# Mutating a nanobody against a stress-response A/B barrel protein

An arginine on a β-strand is the landmark of this binding site, with a loop tyrosine and a pair of methionines nearby. The target is a stress-response A/B barrel domain-containing protein from Chloroflexota, possibly one domain of it, and the binder is a nanobody. Every structure and outcome here comes from prediction, with no binding measured.

Target sequence: MIKHMVMFKRKADTSDATLQEIMDRLEGLYGEIRGLMGIRCYRSLPSDRPVVWTFLLDSTLADAEALREYIAHPKHVEVNEWMSPYLESRAVIDYEA

Starting nanobody: EVQLVESGGGLVQPGGSLRLSCAASGVTVSTQNIGWFRQAPGKGREFVATHLIVKGSYRTNYADSVKGRFTISRDNAGNSVYLQMNSLRAEDTAVYYCLFSPDYTDKSVPEKFYWGQGTQVTVSS

Predicted complex (target, then binder):
Amino acid sequence: MIKHMVMFKRKADTSDATLQEIMDRLEGLYGEIRGLMGIRCYRSLPSDRPVVWTFLLDSTLADAEALREYIAHPKHVEVNEWMSPYLESRAVIDYEA
Amino acid sequence: EVQLVESGGGLVQPGGSLRLSCAASGVTVSTQNIGWFRQAPGKGREFVATHLIVKGSYRTNYADSVKGRFTISRDNAGNSVYLQMNSLRAEDTAVYYCLFSPDYTDKSVPEKFYWGQGTQVTVSS
Repeated sequence: MIKHMVMFKRKADTSDATLQEIMDRLEGLYGEIRGLMGIRCYRSLPSDRPVVWTFLLDSTLADAEALREYIAHPKHVEVNEWMSPYLESRAVIDYEA
Repeated sequence: EVQLVESGGGLVQPGGSLRLSCAASGVTVSTQNIGWFRQAPGKGREFVATHLIVKGSYRTNYADSVKGRFTISRDNAGNSVYLQMNSLRAEDTAVYYCLFSPDYTDKSVPEKFYWGQGTQVTVSS
């Protein structure tokens, strides 16, 4: 199994409603892409420290081929293109689990 | 405790068939996502087949290398999972593992994957 973990930072003017729609569309990829074993989004907790990341995408791919297929999949590309104007940055880590 | 026991592996000639079984205890097969993975010597564990619960239905997927030759199925009454393997090739030689996981779409349920101990399949003339 490969964990594909992505932290996203929203743009300052991105509403909570838009943020929720982003997370819902990402989670909605479950069952639409071969080898996607799980996908969940989690909001950052409130903190007294400087705000860093807005939410986490926690996805699980069956193997390396499944990860490659996921990244290139039309449904994933469609969601990624739609959500990108609302996001400032992302950081990715992939690891075997 | 969840336990998964694979059986039905063995030595078979190219073009032959085997049926792998995975008997489950401590979990009800009908409520689980199920799959088969394999690991050849010196390689990583790779996806073979999944039978996922998606919006109250099953979605079946196969790796391209096995599509048309292998069939995943479940027997809810017998609390078991099967992999029918036809037209076996030398490159199908591996240890085969069954996989169970809870219905993942409920975020209150932790992501967890249960693996069997594996069964050896050897395809050789």

Numbering is sequential along each chain and follows no antibody scheme. Each mutant is made from the running best, initially the starting nanobody, and compared with it. Mutated residues belong to the nanobody, and their contact partners to the target.

## 1. Arg59→Leu

Arg59, in CDR2, hydrogen-bonds to the backbone of target Gly31 and forms a salt bridge with Glu32. With leucine, computed binding goes down. Leu59 rests against Gly31, and nanobody Tyr104 gains contact with target Met37. Leucine's side chain cannot hydrogen-bond, which probably matters beside this loop backbone.

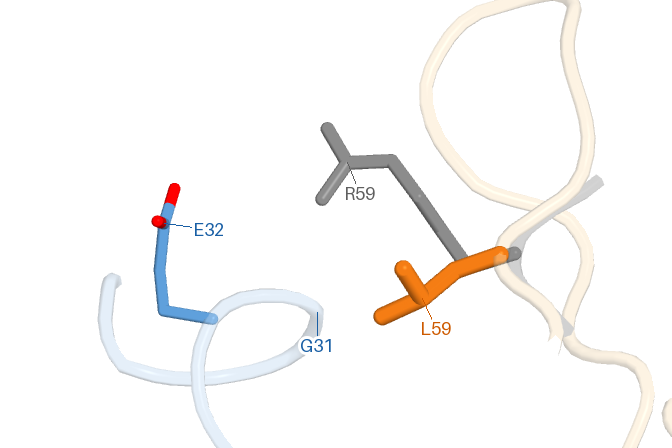
Arg59→Leu near target Gly31 and Glu32, with the old side chain gray, the new one orange and target residues blue. In every panel, a dashed line is a polar contact in that particular model; a bond that most other predictions lack is treated as absent in the text.

## 2. Phe113→Leu

Phe113, in CDR3, lies against target Met1, Met37 and Thr60. The mutation is computed to be strongly unfavorable, and the model cannot place the nanobody reliably. Leucine is also hydrophobic, so the patch may need the breadth of an aromatic ring.

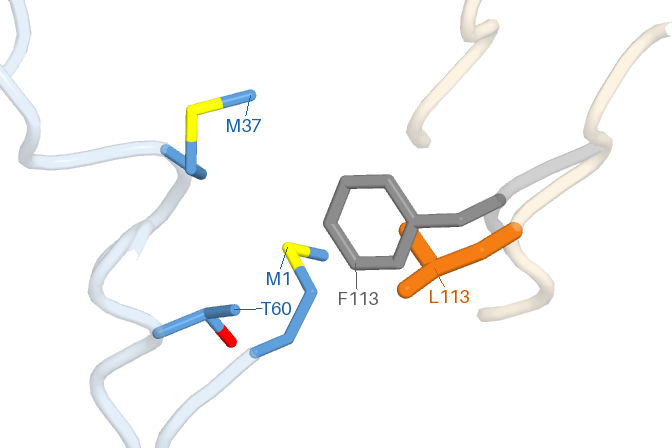
Phe113→Leu with target Met1, Met37 and Thr60.

## 3. Leu52→Lys

Leu52, in CDR2, only grazes target Tyr30, Leu36 and Met37. The lysine mutant scores far below the running best and has no dependable binding mode. A charge is probably costly among these largely nonpolar neighbors.

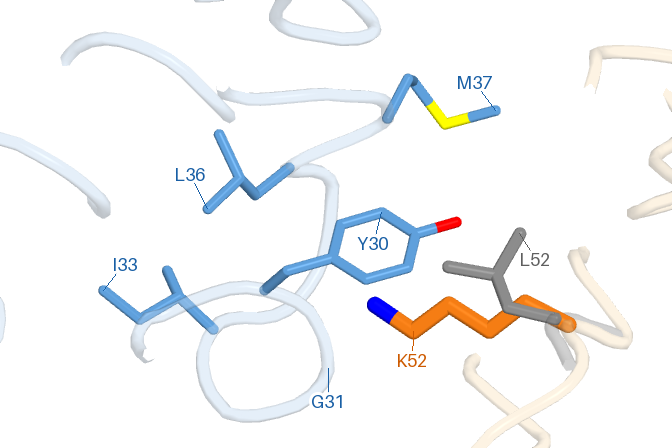
Leu52→Lys laid onto the earlier design's pose, near target Tyr30, Leu36 and Met37.

## 4. Glu111→Tyr

Glu111, in CDR3, forms a salt bridge with target Lys3 and a hydrogen bond with Thr60, while sitting near the like-charged Asp58. The modelled interface deteriorates sharply.

Tyr111 keeps the Thr60 bond, hydrogen-bonds to the backbones of Gly38, Ile39 and Asp58, and leans on Gly38, Arg40 and Asp58. However, the salt bridge is gone, nanobody Lys107 loses its packing against target Arg40, and nanobody Glu46 comes near the like-charged target Asp63. The added contacts apparently cannot make up for these changes.

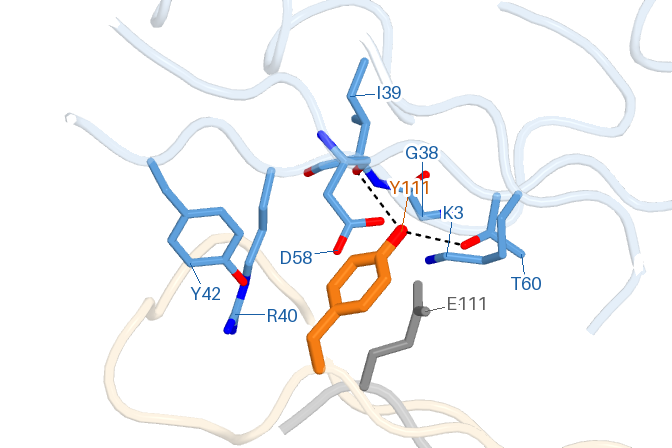
Glu111→Tyr among target Lys3, Gly38, Arg40, Asp58 and Thr60.

## 5. Leu99→Met

Leu99, in CDR3, sits against target Met1. The methionine mutant is a better predicted binder and becomes the running best. Met99 merely brushes Met37 in this model, so the contacts do not explain the gain. A flexible, unbranched chain may simply fit more easily.

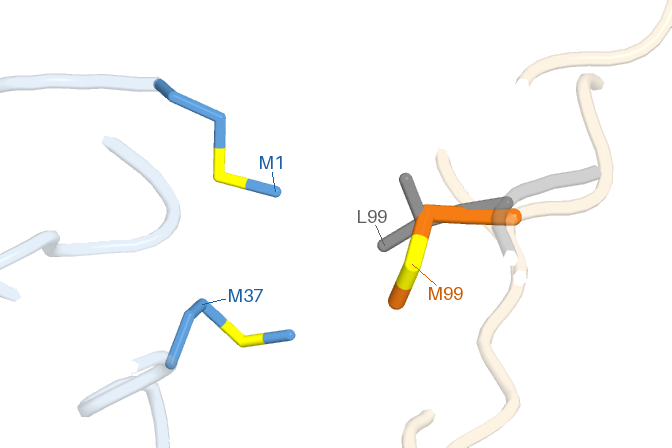
Leu99→Met beside target Met1 and Met37.

## 6. Phe113→Leu

This mutation is now made with Met99 present, where Phe113 still covers target Met1, Met37 and Thr60. Computed binding falls steeply, again without a trustworthy pose. Met99 evidently does not compensate for the missing ring.

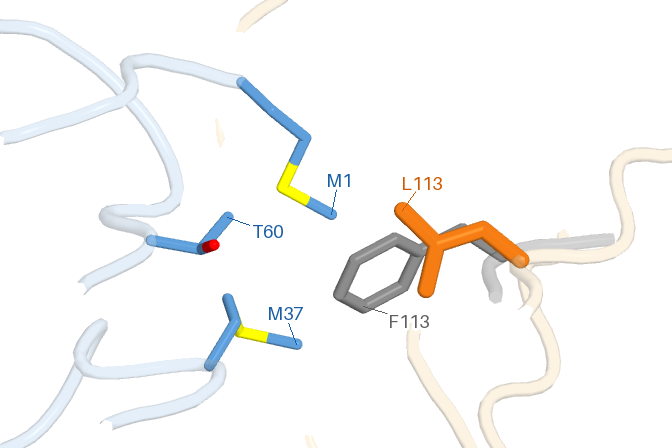
Phe113→Leu laid onto the earlier design's pose, with target Met1, Met37 and Thr60.

## 7. Tyr104→Asp

Tyr104, in CDR3, contacts target Tyr30, Gly38, Ile39 and Arg40. It hydrogen-bonds to the Ile39 backbone, and its own backbone bonds to Arg40. Aspartate is computed to be highly unfavorable, leaving the nanobody's placement uncertain. A carboxylate may be hard to accommodate against this strand, with target Asp58 in the vicinity.

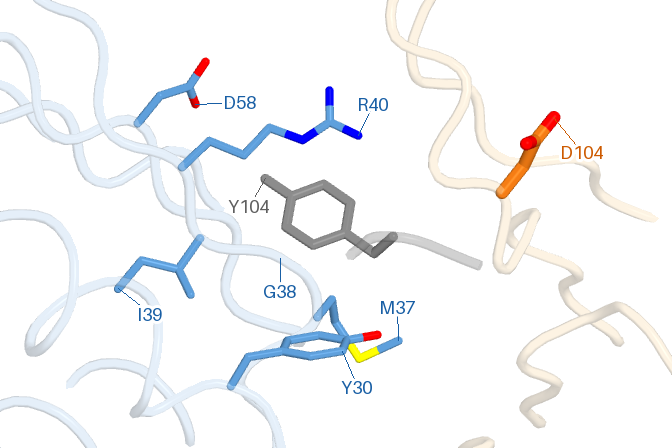
Tyr104→Asp laid onto the earlier design's pose, near target Tyr30, Gly38, Ile39, Arg40 and Asp58.

## 8. Arg59→Asn

Arg59 still engages the backbone of target Gly31 and the charge of Glu32. With asparagine, the modelled interface improves, and the mutation joins Met99 in the running best.

Asn59 gives up the salt bridge but keeps the Gly31 hydrogen bond. Leucine lost both, so the comparison suggests that the hydrogen bond is what counts. A short amide may supply it with less loss of flexibility than arginine.

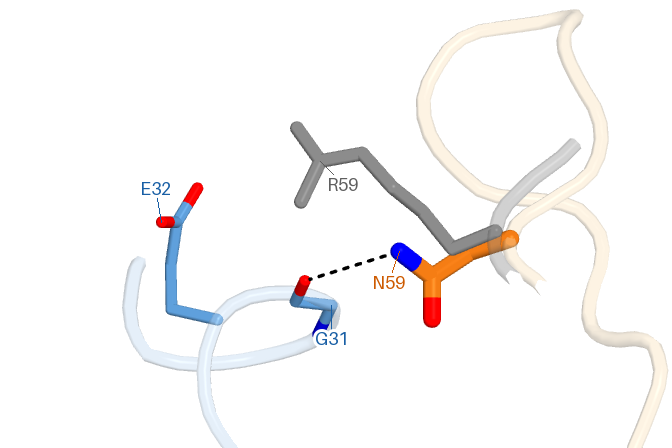
Arg59→Asn near target Gly31 and Glu32.

## 9. Glu111→Pro

Glu111 pairs with target Lys3 and hydrogen-bonds to Thr60. The proline mutant is a poorer predicted binder. Pro111 touches Arg40 but makes neither polar contact. Nanobody Leu52 loses the packing it now has against target Tyr30, and nanobody Lys107 loses its bond to the target Cys41 backbone. As with tyrosine, the missing Lys3 salt bridge is a likely cause.

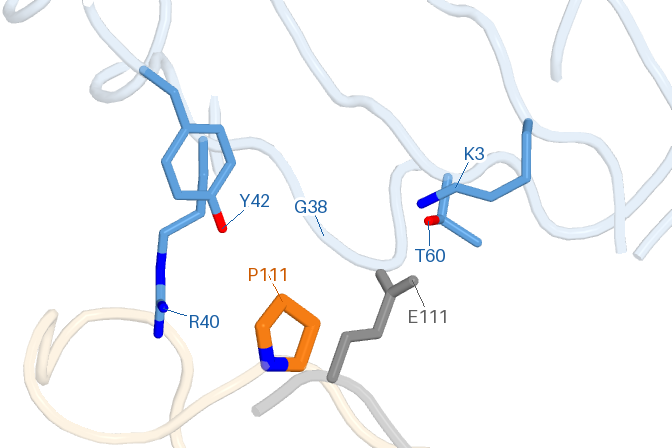
Glu111→Pro with target Lys3, Arg40 and Thr60.

## 10. Phe113→Lys

The Phe113 ring spans target Met1, Met37 and Thr60. With lysine, computed binding drops a long way. Lys113 retains only Met1, and nanobody Leu52 loses its packing against target Tyr30. A slender, charged chain seems no more able than leucine to cover this patch.

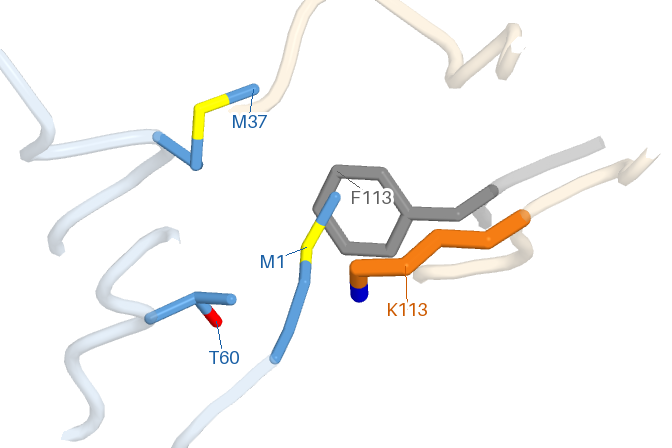
Phe113→Lys with target Met1, Met37 and Thr60.

## 11. Ile53→Ala

Ile53, in CDR2, makes only glancing contact with target Tyr30. The mutant scores far below the running best. Ala53 is similarly marginal, while its neighbor Leu52 loses its packing against Tyr30. Direct contacts hardly explain so large an effect, but isoleucine may support the shape of CDR2.

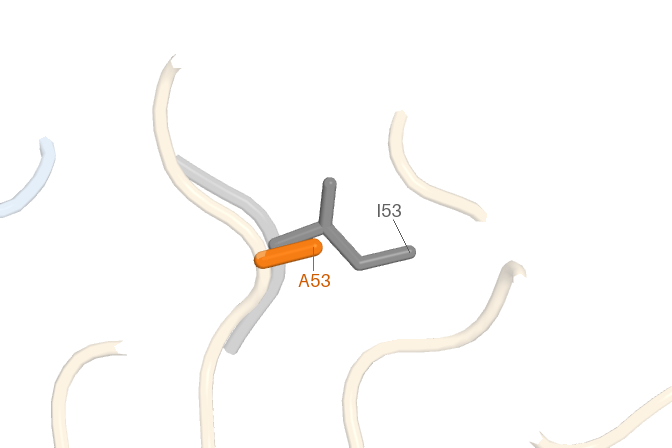
Ile53→Ala, with no target residue close enough to be drawn.

## 12. Pro110→Gln

Pro110, in CDR3, lightly brushes target Arg40. Computed binding is essentially unchanged, and the running best keeps proline. Gln110 has no persistent partner. Nanobody Lys107 gains a backbone hydrogen bond to target Arg40, while nanobody Tyr104 loses its packing against target Ile39. This side chain appears to contribute little.

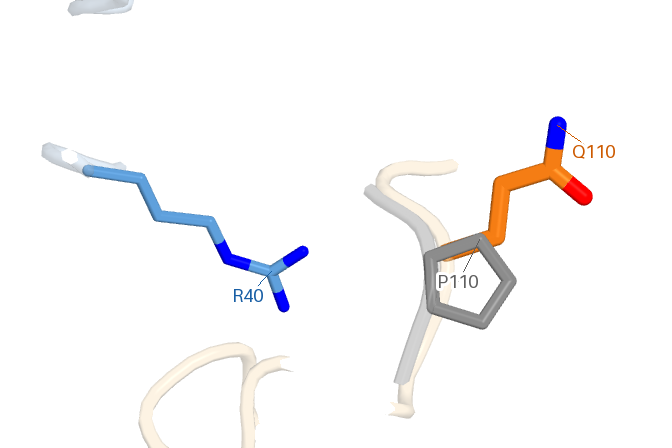
Pro110→Gln beside target Arg40.

## 13. Tyr104→Ser

In the running best, Tyr104 lies along target Gly38, Ile39 and Arg40, with a backbone hydrogen bond to Arg40. Serine is computed to be favorable and is carried forward with Asn59 and Met99.

Ser104 keeps the backbone bond and nestles against target Tyr30, while nanobody Lys107 gains contact with target Tyr42. The ring is thus dispensable, and a small neutral residue may let CDR3 settle more closely. Aspartate's poor showing probably reflects its charge more than its size.

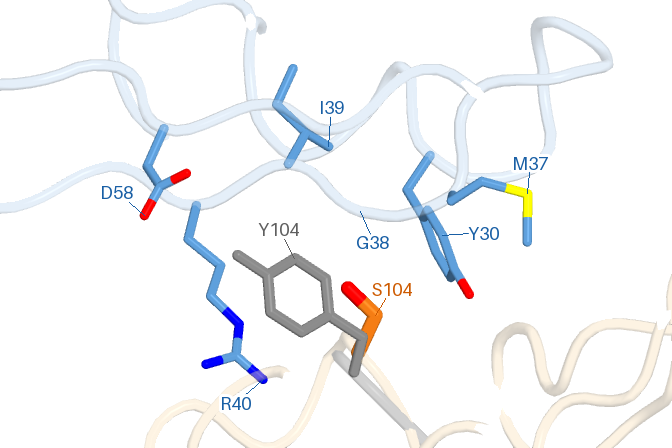
Tyr104→Ser near target Tyr30, Gly38, Ile39 and Arg40.

## 14. Thr105→Asp

Thr105, in CDR3, rests on target Tyr30. The aspartate mutant is a much poorer predicted binder, for which no reliable pose emerges. Trading threonine's methyl and hydroxyl for a carboxylate probably makes a poor match with the aromatic ring.

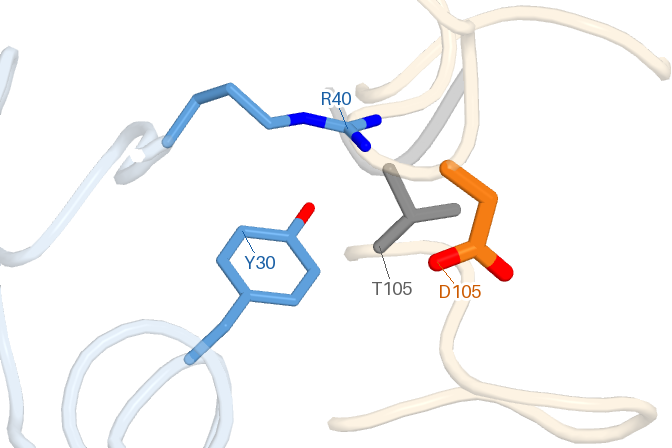
Thr105→Asp with target Tyr30 and Arg40.

## 15. Lys107→Ile

Lys107, in CDR3, forms a salt bridge with target Glu27, lies along Arg40 and Tyr42, and hydrogen-bonds to the Cys41 backbone. The modelled interface deteriorates severely. Ile107 keeps only a faint contact with Arg40, presumably because it lacks both lysine's reach and its charged tip.

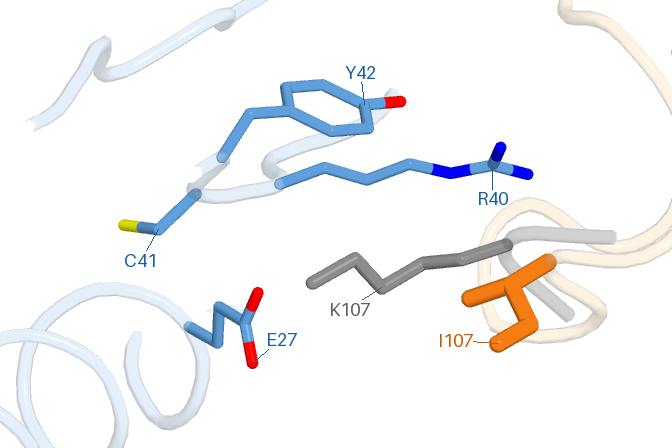
Lys107→Ile among target Glu27, Arg40, Cys41 and Tyr42.

## 16. Asp106→Glu

Asp106, in CDR3, hydrogen-bonds to target Arg40 through its own backbone. Computed binding goes down with glutamate. The bond persists, and nanobody Lys67 is no longer near the like-charged target Arg34, so the contacts do not account for the decline. The shorter side chain may better stabilize the loop.

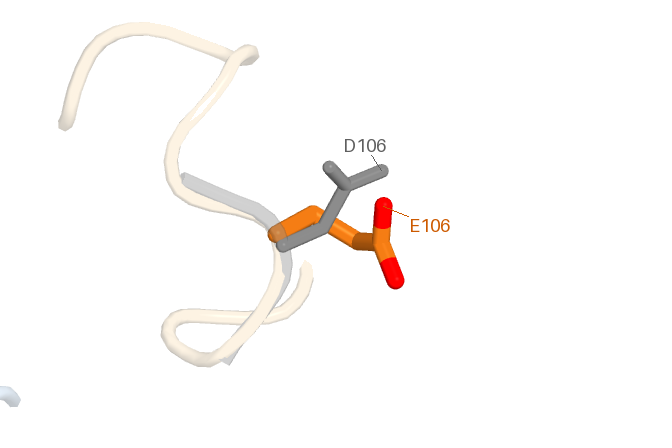
Asp106→Glu, with no target residue close enough to be drawn.

## 17. Lys107→Tyr

Lys107 links target Glu27, Arg40, Cys41 and Tyr42. The tyrosine mutant scores far below the running best. Tyr107 preserves the packing and the Cys41 backbone bond, but offers Glu27 a neutral hydrogen bond in place of a salt bridge. Together with isoleucine, this points to the positive charge as the key feature.

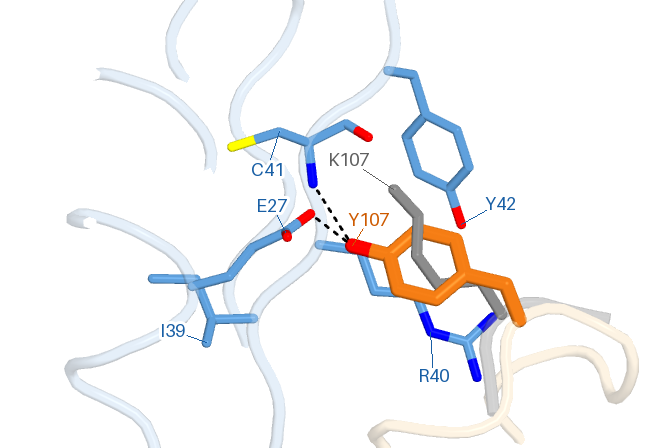
Lys107→Tyr among target Glu27, Arg40, Cys41 and Tyr42.

## The final design

The best design overall is Arg59→Asn + Leu99→Met + Tyr104→Ser. It is a far better predicted binder than the starting nanobody, and its interface is modelled with confidence.

Final nanobody: EVQLVESGGGLVQPGGSLRLSCAASGVTVSTQNIGWFRQAPGKGREFVATHLIVKGSYNTNYADSVKGRFTISRDNAGNSVYLQMNSLRAEDTAVYYCMFSPDSTDKSVPEKFYWGQGTQVTVSS

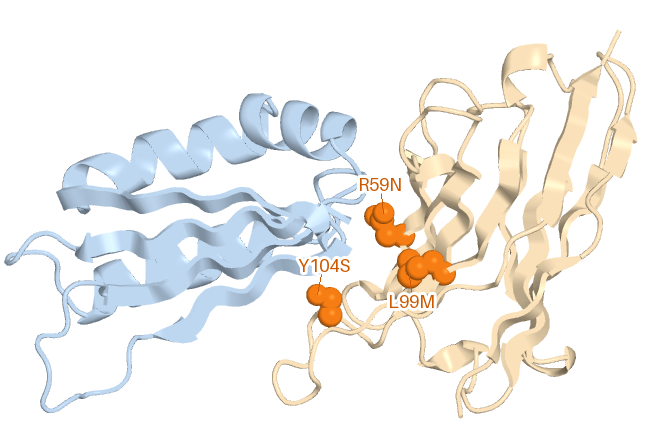
The final complex, with the target pale blue, the nanobody pale orange and the side chains that differ from the start as orange spheres.

## What this target wants from a binder

The predictions favor hydrophobic cover over target Met1 and Met37. Nanobody Phe113 is central, and neither leucine nor lysine replaces it. Met99, which contacts Met1 in the final model, is preferred to leucine. Framework Phe37 and Trp115 also touch Met1, though neither was mutated.

They also favor complementary charges, with nanobody Lys107 facing target Glu27 and nanobody Glu111 facing target Lys3. Tyrosine substitutes for neither, despite making plenty of contacts.

Target Arg40 receives backbone hydrogen bonds from nanobody positions 104, 106 and 109. Here the models prefer a small neutral serine at 104 and aspartate over glutamate at 106, while 110 tolerates glutamine. At the target's Tyr30–Gly31 loop, they favor uncharged Leu52 and Thr105, a bulky Ile53 beside them, and Asn59 as a short hydrogen-bonding partner for the Gly31 backbone.

The changes to avoid, on these predictions, are a new charge at nanobody positions 52, 104, 105 or 113, a smaller side chain at 53 or 113, a purely nonpolar one at 59, and loss of the salt bridge at 107 or 111.